# Designing a minibinder against a glutaredoxin domain-containing protein

The target is a glutaredoxin domain-containing protein.

Target sequence: MGNFFTKAPIASSPEFAKFVEKTIHENCVVVFSKTYCPHCNTVKTIFDNLRVNYKTIELNRREDGEQIMSVLQEISQKRTVPRVFVNGDCIGGCDDTKALYKSGKLQEKINECSEMKETS

Starting binder sequence: SILRILIPILIRQNFIAYYTFQALRVAAGEGSPEAQRLREAKEDVAEFFEDAIDRLERALEREERRARRLGLPPQ

This is the structural model for those sequences.
């Protein structure tokens, strides 16, 4: 039985899935964001404090933002921002990112990207 | 446009709702079944607000694009 408040997914096209896959694998840290969201700013500050480059995708400033959000919903089961990816894996939203940061595990996940990307 | 007034109001209400749920979770005790239900409710409410704000922002963008095409001042 589904959640009646959850917006029905728009049928995703391979184009948007390919965009998300490319983005999360080409960038160690990706923050899917909306410009009005204070929790997105909290996540960005965490990565700023770690001195880590991150890619930001502002969904509310894109014509295809809803389609991209539908792909994120398929991956993470959530339609809210922030949606945060490290080394190709969804780590969750603001609360999840803060928890990993406090425990030191966020830095560990980031280090895995740097180790892999230095081979060129 | 009235949308320029309404959008910031909804953003503020979304923020208030988030901290209300966070305070209730703390009161219920982290890790309790009640706190888990509140976490889920928090996410559902956030989804409603984000959807509403997104829809209003898209509507405002459409109004602004139409006004530009017609040589009208910003709504």
């Amino acid at each position: 039985m589904g959640n009646f408040f959850t917006k029905a997914p728009i049928a995703s096209s391979p184009e948007f899935a390919k965009f998300v896959e490319k983005t999360i694998h080409e960038n160690c840290v990706v923050v899917f964001s909306k410009t009005y969201c204070p929790h997105c700013n909290t996540v960005k500050t965490i990565f700023d404090n770690l001195r880590v480059n991150y890619k930001t995708i502002e969904l509310n400033r894109r014509e295809d933002g809803e389609q991209i959000m539908s792909v994120l919903q398929e991956i993470s089961q959530k339609r809210t921002v922030p949606r945060v990816f490290v080394n190709g894996d969804c780590i969750g939203g603001c609360d999840d990112t803060k928890a990993l940061y406090k425990s030191g595990k966020l830095q560990e996940k980031i280090n895995e990207c740097s180790e892999m990307k230095e081979t060129s | 446009s009235i949308l320029r007034i309404l959008i910031p109001i909804l953003i503020r209400q979304n923020f208030i709702a988030y901290y209300t749920f966070q305070a209730l979770r703390v009161a219920a005790g982290e890790g309790s079944p009640e706190a888990q239900r509140l976490r889920e409710a928090k996410e559902d409410v956030a989804e409603f607000f984000e959807d509403a704000i997104d829809r209003l922002e898209r509507a405002l963008e459409r109004e602004e694009r139409r006004a530009r095409r017609l040589g009208l001042p910003p709504q």

All structures and binding outcomes here come from computation, not from experiment.

## Variant 1: Glu43→Tyr

Glu43→Tyr, in the binder's second helix, ranks worse than the starting design. The glutamate lies against the target's Lys78 and hydrogen-bonds to its Thr80, both loop residues. With tyrosine, the binder cannot be placed reliably. A bulky, neutral ring may suit this polar loop less well than a flexible acid does.

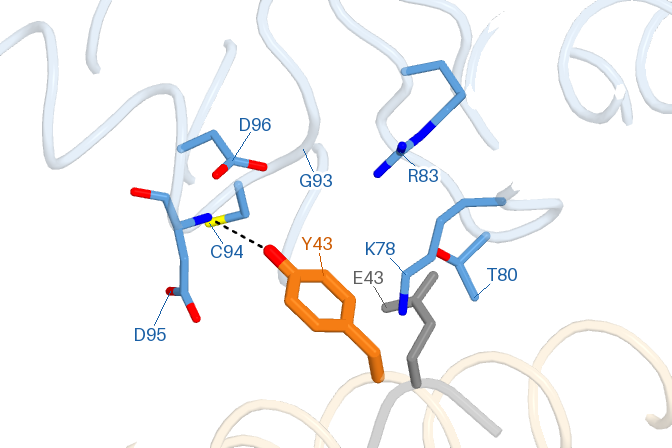
Glu43→Tyr, with the old side chain gray, the new one orange and target residues, including Lys78 and Thr80, blue. The close-ups each come from a single predicted structure, whose polar contacts are dashed; the discussion ignores those that don't recur across predictions.

## Variant 2: Glu43→Lys

At the same position, Glu43→Lys gives a far poorer predicted binder, again with no dependable model of the complex. A positive charge beside the target's Lys78 would plausibly be repelled, which could explain why reversing the charge costs more than removing it. The binder keeps Glu43.

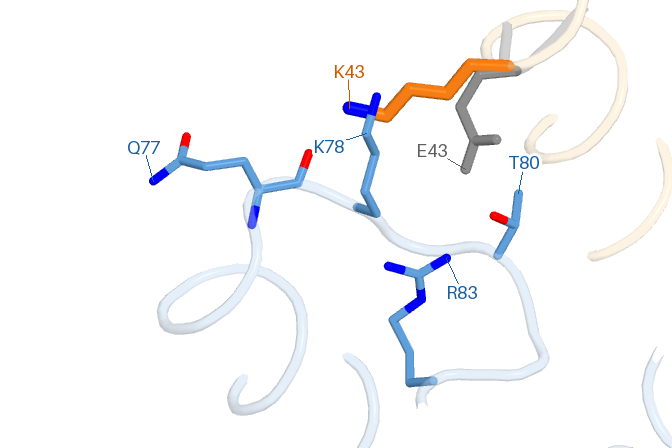
Glu43→Lys, overlaid on the earlier design's pose, with target residues Gln77, Lys78, Thr80 and Arg83.

## Variant 3: Asp51→Ile

The second-helix substitution Asp51→Ile is predicted to be very harmful and is dropped. The aspartate has no consistent contact with the target, and the variant's position on the target is uncertain, so the contacts do not explain the loss.

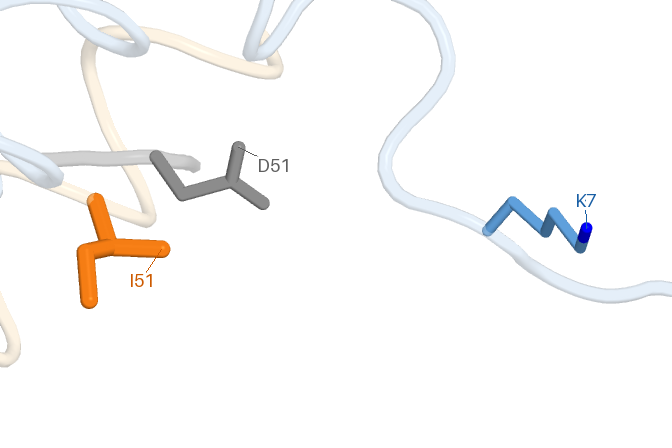
Asp51→Ile, shown with the target's Lys7.

## Variant 4: Asp54→Gln

One turn further along, Asp54→Gln ranks far worse than the starting design. The aspartate rests against the target's Lys34, forms a salt bridge with it and hydrogen-bonds to target Tyr36. No reliable complex emerges with glutamine. An amide can still form hydrogen bonds, but it is neutral and this side chain is longer, suggesting that the site depends on charge, short reach or both.

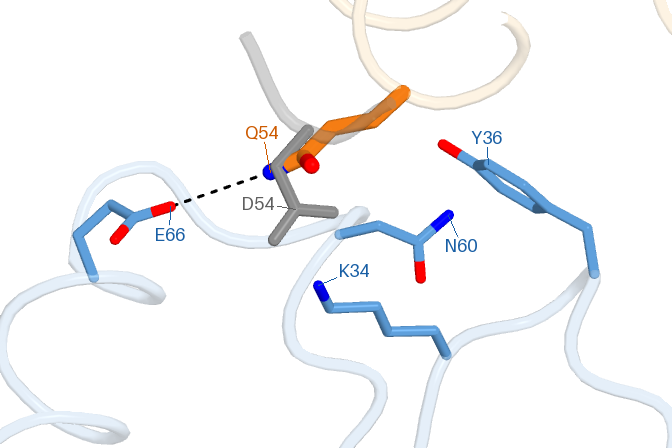
Asp54→Gln among target residues Lys34, Tyr36, Asn60 and Glu66.

## Variant 5: Tyr18→Thr

In the binder's first helix, Tyr18→Thr is predicted to be harmless, ranking about level with the starting design. Tyrosine touches the target's His39 and hydrogen-bonds to its Asp95, while threonine keeps only the histidine contact. The large ring and its hydrogen bond therefore seem dispensable in this design. With nothing gained, Tyr18 stays.

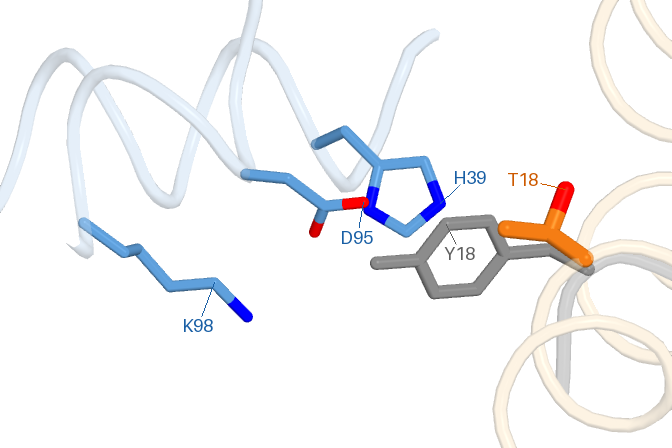
Tyr18→Thr with the target's His39, Asp95 and Lys98.

## Variant 6: Arg25→Met

With Arg25→Met, also in the first helix, the design is expected to be a weaker binder. Arginine forms a salt bridge with the target's Asp95, whereas methionine finds no lasting partner. Methionine is long and flexible but uncharged, so the missing ion pair is the likely cost. Arg25 is retained.

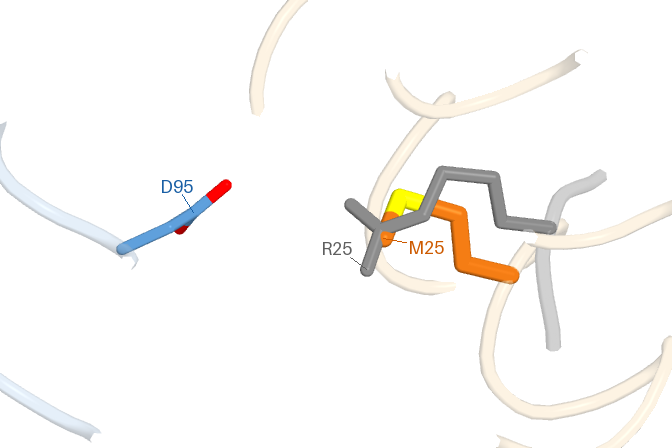
Arg25→Met and the target's Asp95.

## Variant 7: Glu47→Asp

Glu47→Asp shortens a second-helix side chain by one methylene group, and the result is far inferior by the score. In the starting design, the glutamate lies along the target's Arg79 and makes a salt bridge with it. The variant has no trustworthy bound arrangement. Since the charge is unchanged, the trouble may be that aspartate is too short to reach this target loop.

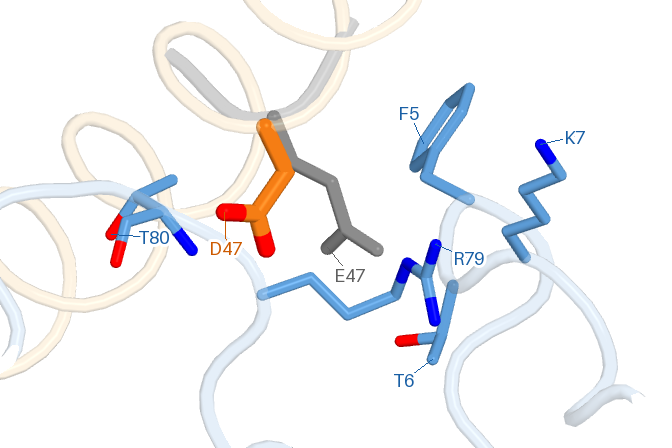
Glu47→Asp, laid onto the earlier design's pose, with target residues including Arg79 and Thr80.

## Variant 8: Asp44→Ala

Asp44→Ala, in the second helix, ranks far worse. The aspartate has no steady partner on the target, and the alanine variant cannot be positioned with confidence. The contacts offer no explanation here.

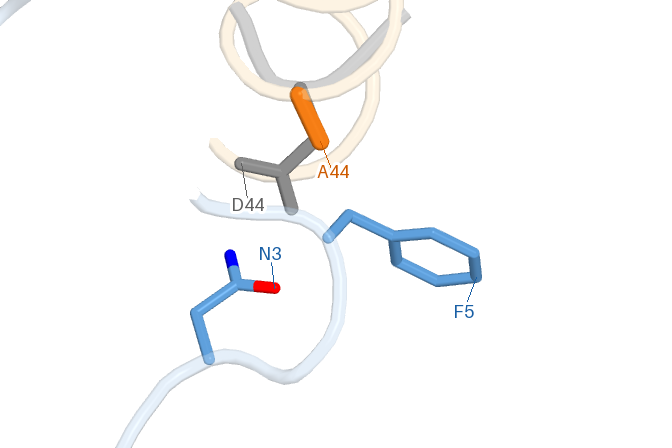
Asp44→Ala, superimposed on the earlier design's pose, with the target's Asn3 and Phe5.

## Variant 9: Glu50→Trp

The substitution Glu50→Trp is expected to make a much weaker binder. From the second helix, the glutamate links two target loops: it forms a salt bridge with Lys34 in one, and touches Thr80 and hydrogen-bonds to the Val81 backbone in the other. The placement of the tryptophan variant is unresolved, but its ring cannot supply the charge and is probably too large for the space. The starting design remains the best design so far.

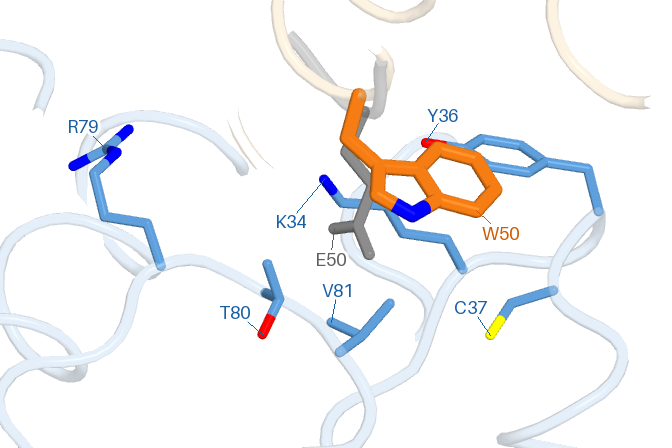
Glu50→Trp, overlaid on the earlier design's pose, with target residues including Lys34, Thr80 and Val81.

## Variant 10: Phe15→Trp

Phe15→Trp enlarges an aromatic residue in the first helix and gives a better predicted binder. Phenylalanine sits against the target's Pro38, and tryptophan keeps that contact while extending to target Asn41.

Its neighbours adjust as well. Binder Asn14 and Tyr18 now touch target Pro38, and Tyr18 hydrogen-bonds to target Thr42, although binder Glu43 stops packing against target Lys78. Proline rings pair well with aromatic faces, and broader coverage of this target helix probably accounts for the gain. Trp15 is carried forward.

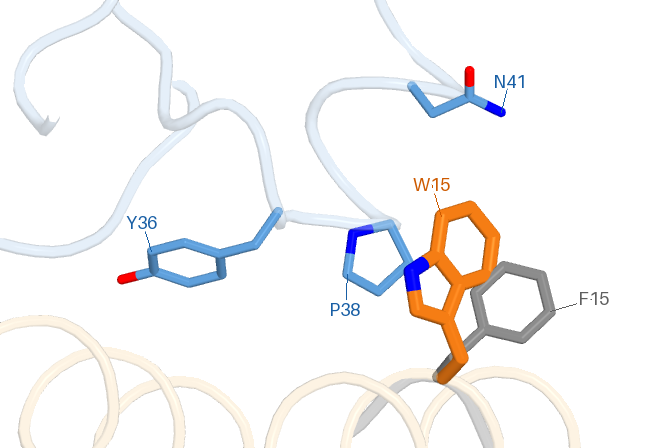
Phe15→Trp, with the old binder laid onto the new pose, beside target residues Tyr36, Pro38 and Asn41.

## Variant 11: Ile53→Phe

Ile53→Phe, in the second helix, ranks far worse than the Trp15 design. Both side chains lie against the target's Tyr36, but with phenylalanine the binder shifts. Its Ile11 moves from target Tyr36 to Pro38, and its Ile7 takes up contact with Tyr36. Binder Asn14 trades target Pro38 for a hydrogen bond to His39, and binder Trp15 loses target Asn41.

The larger ring seems to push the binder out of a better fit, and the new contacts apparently do not compensate. Ile53 stays.

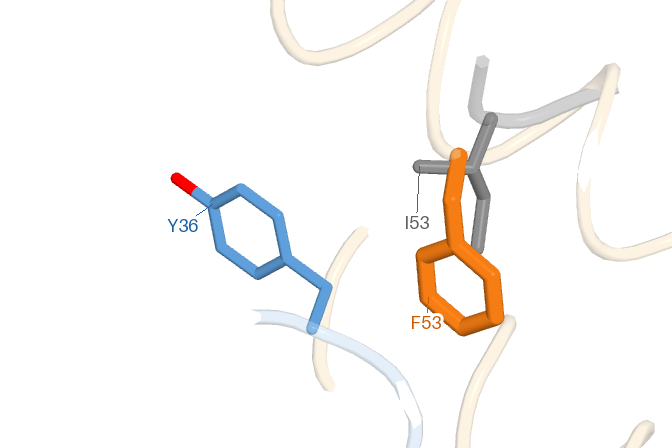
Ile53→Phe beside the target's Tyr36.

## Variant 12: Lys42→Asp

Lys42→Asp reverses a charge in the second helix and is predicted to be very harmful to the best design so far. Lysine touches the target's His39 and forms a salt bridge with its Asp95. The variant yields no reliable complex, perhaps because nothing in this design makes up for the lost contacts. The substitution is not kept.

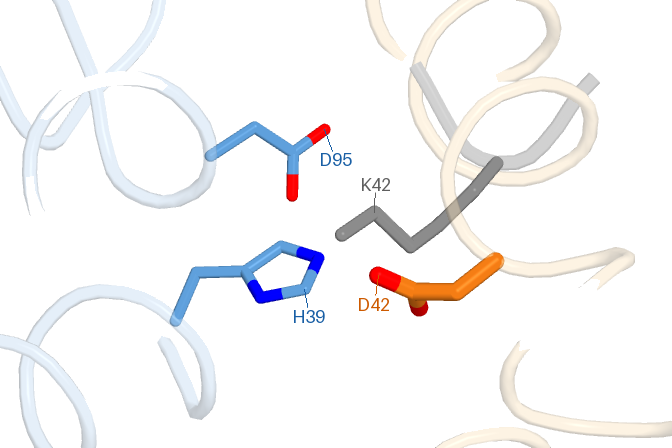
Lys42→Asp with target residues His39 and Asp95.

## Variant 13: Glu50→Asp

By the score, Glu50→Asp is far inferior to the best design so far. Aspartate keeps the salt bridge to target Lys34 and the backbone hydrogen bond with target Tyr36, and adds another hydrogen bond to that tyrosine. However, it no longer reaches the target's Thr80 or Val81 backbone. Binder Glu47 also loses Thr80, and binder Asp54 loses its salt bridge to Lys34.

Together with the tryptophan result, this suggests that position 50 needs a slender acid of glutamate's length.

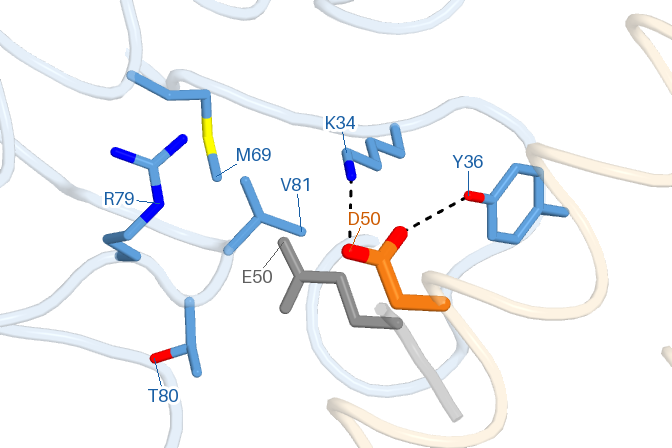
Glu50→Asp among target residues including Lys34, Tyr36, Thr80 and Val81.

## Variant 14: Arg39→Glu

Arg39→Glu, in the binder's second helix, produces a much poorer predicted binder. In the best design so far, the arginine rests on the target's Asp95 and forms a salt bridge with it. Where the variant sits is uncertain, but an acid here would plausibly turn attraction into repulsion. Arg39 is retained.

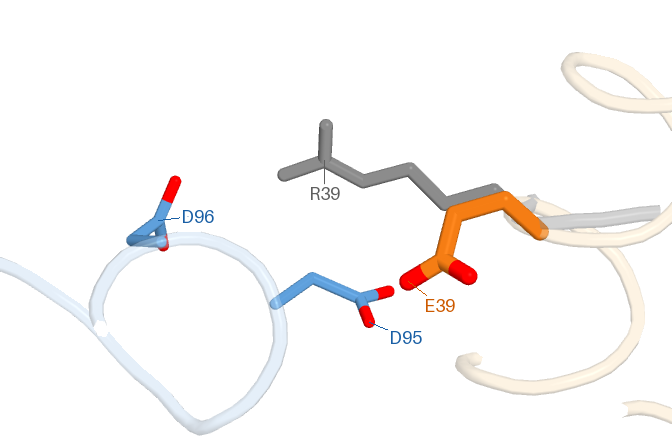
Arg39→Glu, superimposed on the earlier design's pose, with the target's Asp95 and Asp96.

## Variant 15: Asn14→Tyr

Back in the first helix, Asn14→Tyr ranks far better. Asparagine touches only the target's Pro38, while tyrosine spreads across target Tyr36, Cys37, Pro38 and His39 and hydrogen-bonds to the histidine. Next door, binder Trp15 gains contact with Cys37 and a hydrogen bond to the Tyr36 backbone. Further away, binder Arg58 forms a salt bridge with target Glu66.

Tyrosine offers a broad ring with a polar tip, which likely suits a patch that is partly nonpolar but includes a histidine. The design with Tyr14 and Trp15 becomes the best design so far.

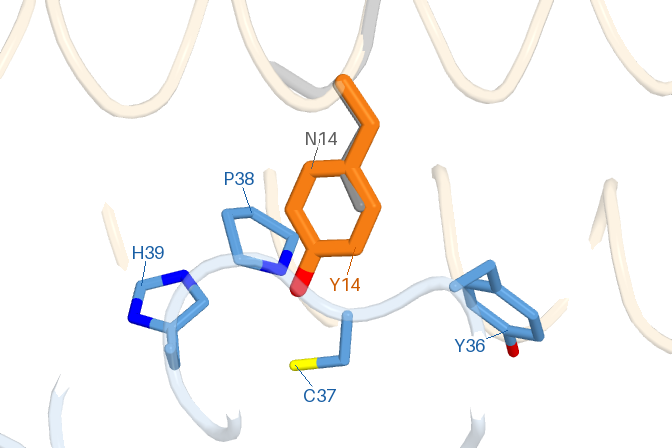
Asn14→Tyr with the target's Tyr36, Cys37, Pro38 and His39.

## Variant 16: Tyr14→Leu

With Tyr14→Leu, the design is expected to be a weaker binder. Leucine still meets the target's Tyr36 and Pro38 but loses Cys37 and His39, hydrogen bond included. Binder Trp15 also loses target Cys37. Hydrophobicity alone appears insufficient, though this comparison cannot separate the value of the ring from that of its hydroxyl. Tyr14 stays.

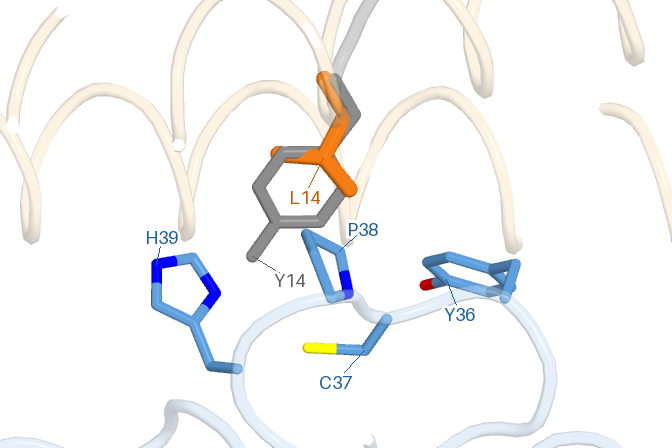
Tyr14→Leu beside target residues Tyr36, Cys37, Pro38 and His39.

## Variant 17: Glu47→Leu

Glu47→Leu ranks about the same as the best design so far. By now the glutamate only rests against the target's Thr80, without its original salt bridge to target Arg79. Leucine makes the same contact, although binder Trp15 loses touch with target Cys37.

Reach and packing may matter more than charge here, which would also fit the poor showing of aspartate, albeit in an earlier design. Glu47 is kept.

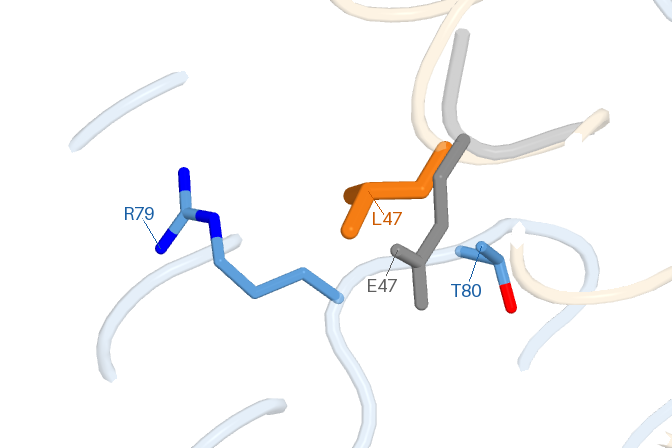
Glu47→Leu with the target's Arg79 and Thr80.

## Variant 18: Lys42→Asp

Lys42→Asp, now made in the design carrying Tyr14 and Trp15, is predicted to be helpful and is carried forward. The binder gives up lysine's packing against target His39 and its salt bridge to target Asp95, and the aspartate hydrogen-bonds to His39 instead.

The same substitution ranks far worse in variant 12, whose sequence differs from this one only at position 14. One reading is that binder Tyr14 steadies the interface around the histidine, letting a short acid engage it and making the salt bridge expendable.

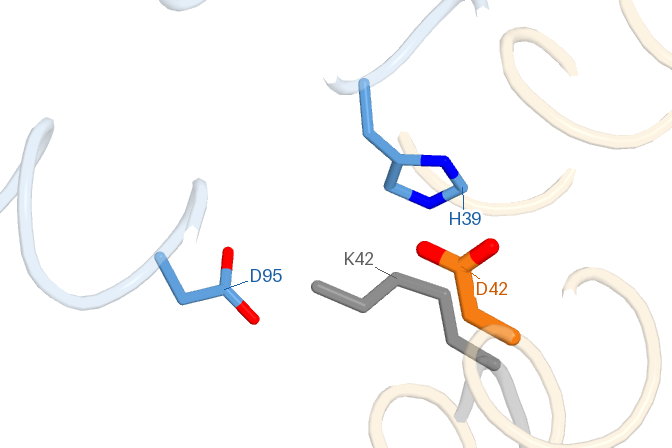
Lys42→Asp, shown with the target's His39 and Asp95.

## The final design

The best design overall is variant 18, which combines Asn14→Tyr, Phe15→Trp and Lys42→Asp. It ranks far better than the starting design, and its interface is predicted with confidence.

Final binder sequence: SILRILIPILIRQYWIAYYTFQALRVAAGEGSPEAQRLREADEDVAEFFEDAIDRLERALEREERRARRLGLPPQ

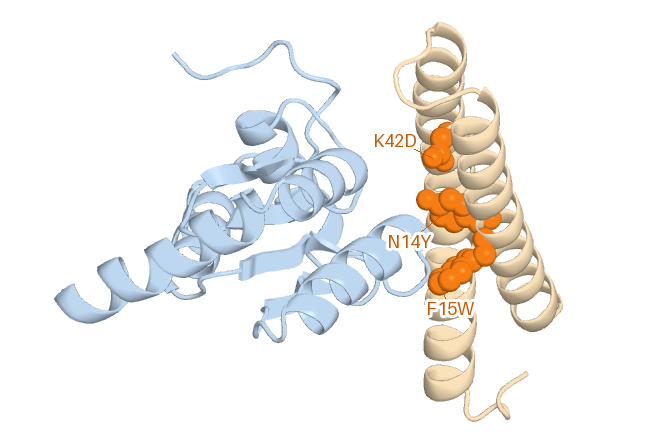
The whole final complex, with the target pale blue, the binder pale orange and the substituted side chains Tyr14, Trp15 and Asp42 as orange spheres.

## What this target wants from a binder

On the binder's first helix, the predictions favor large aromatic residues over the target stretch from Tyr36 to Asn41: tyrosine at position 14 and tryptophan at 15. Binder Ile11 and Ile53 add aliphatic packing against target Tyr36. With Tyr14 present, aspartate is preferred at binder position 42 as a partner for target His39, but with Asn14, lysine does far better.

Along the second helix, the predictions favor acids facing the target's loops: Glu43 near target Lys78, and Glu50 and Asp54 at target Lys34 and Tyr36. Arginines at binder positions 25 and 39 suit the target's Asp95. There is some latitude at binder positions 18 and 47, which tolerate threonine and leucine respectively in the designs tested.

The predictions argue against removing or reversing those favored charges, shortening binder Glu47 or Glu50, and putting bulky rings at positions 50 or 53. They also favor keeping binder Asp44 and Asp51, whose replacement is costly even though neither has a steady target contact in the starting design.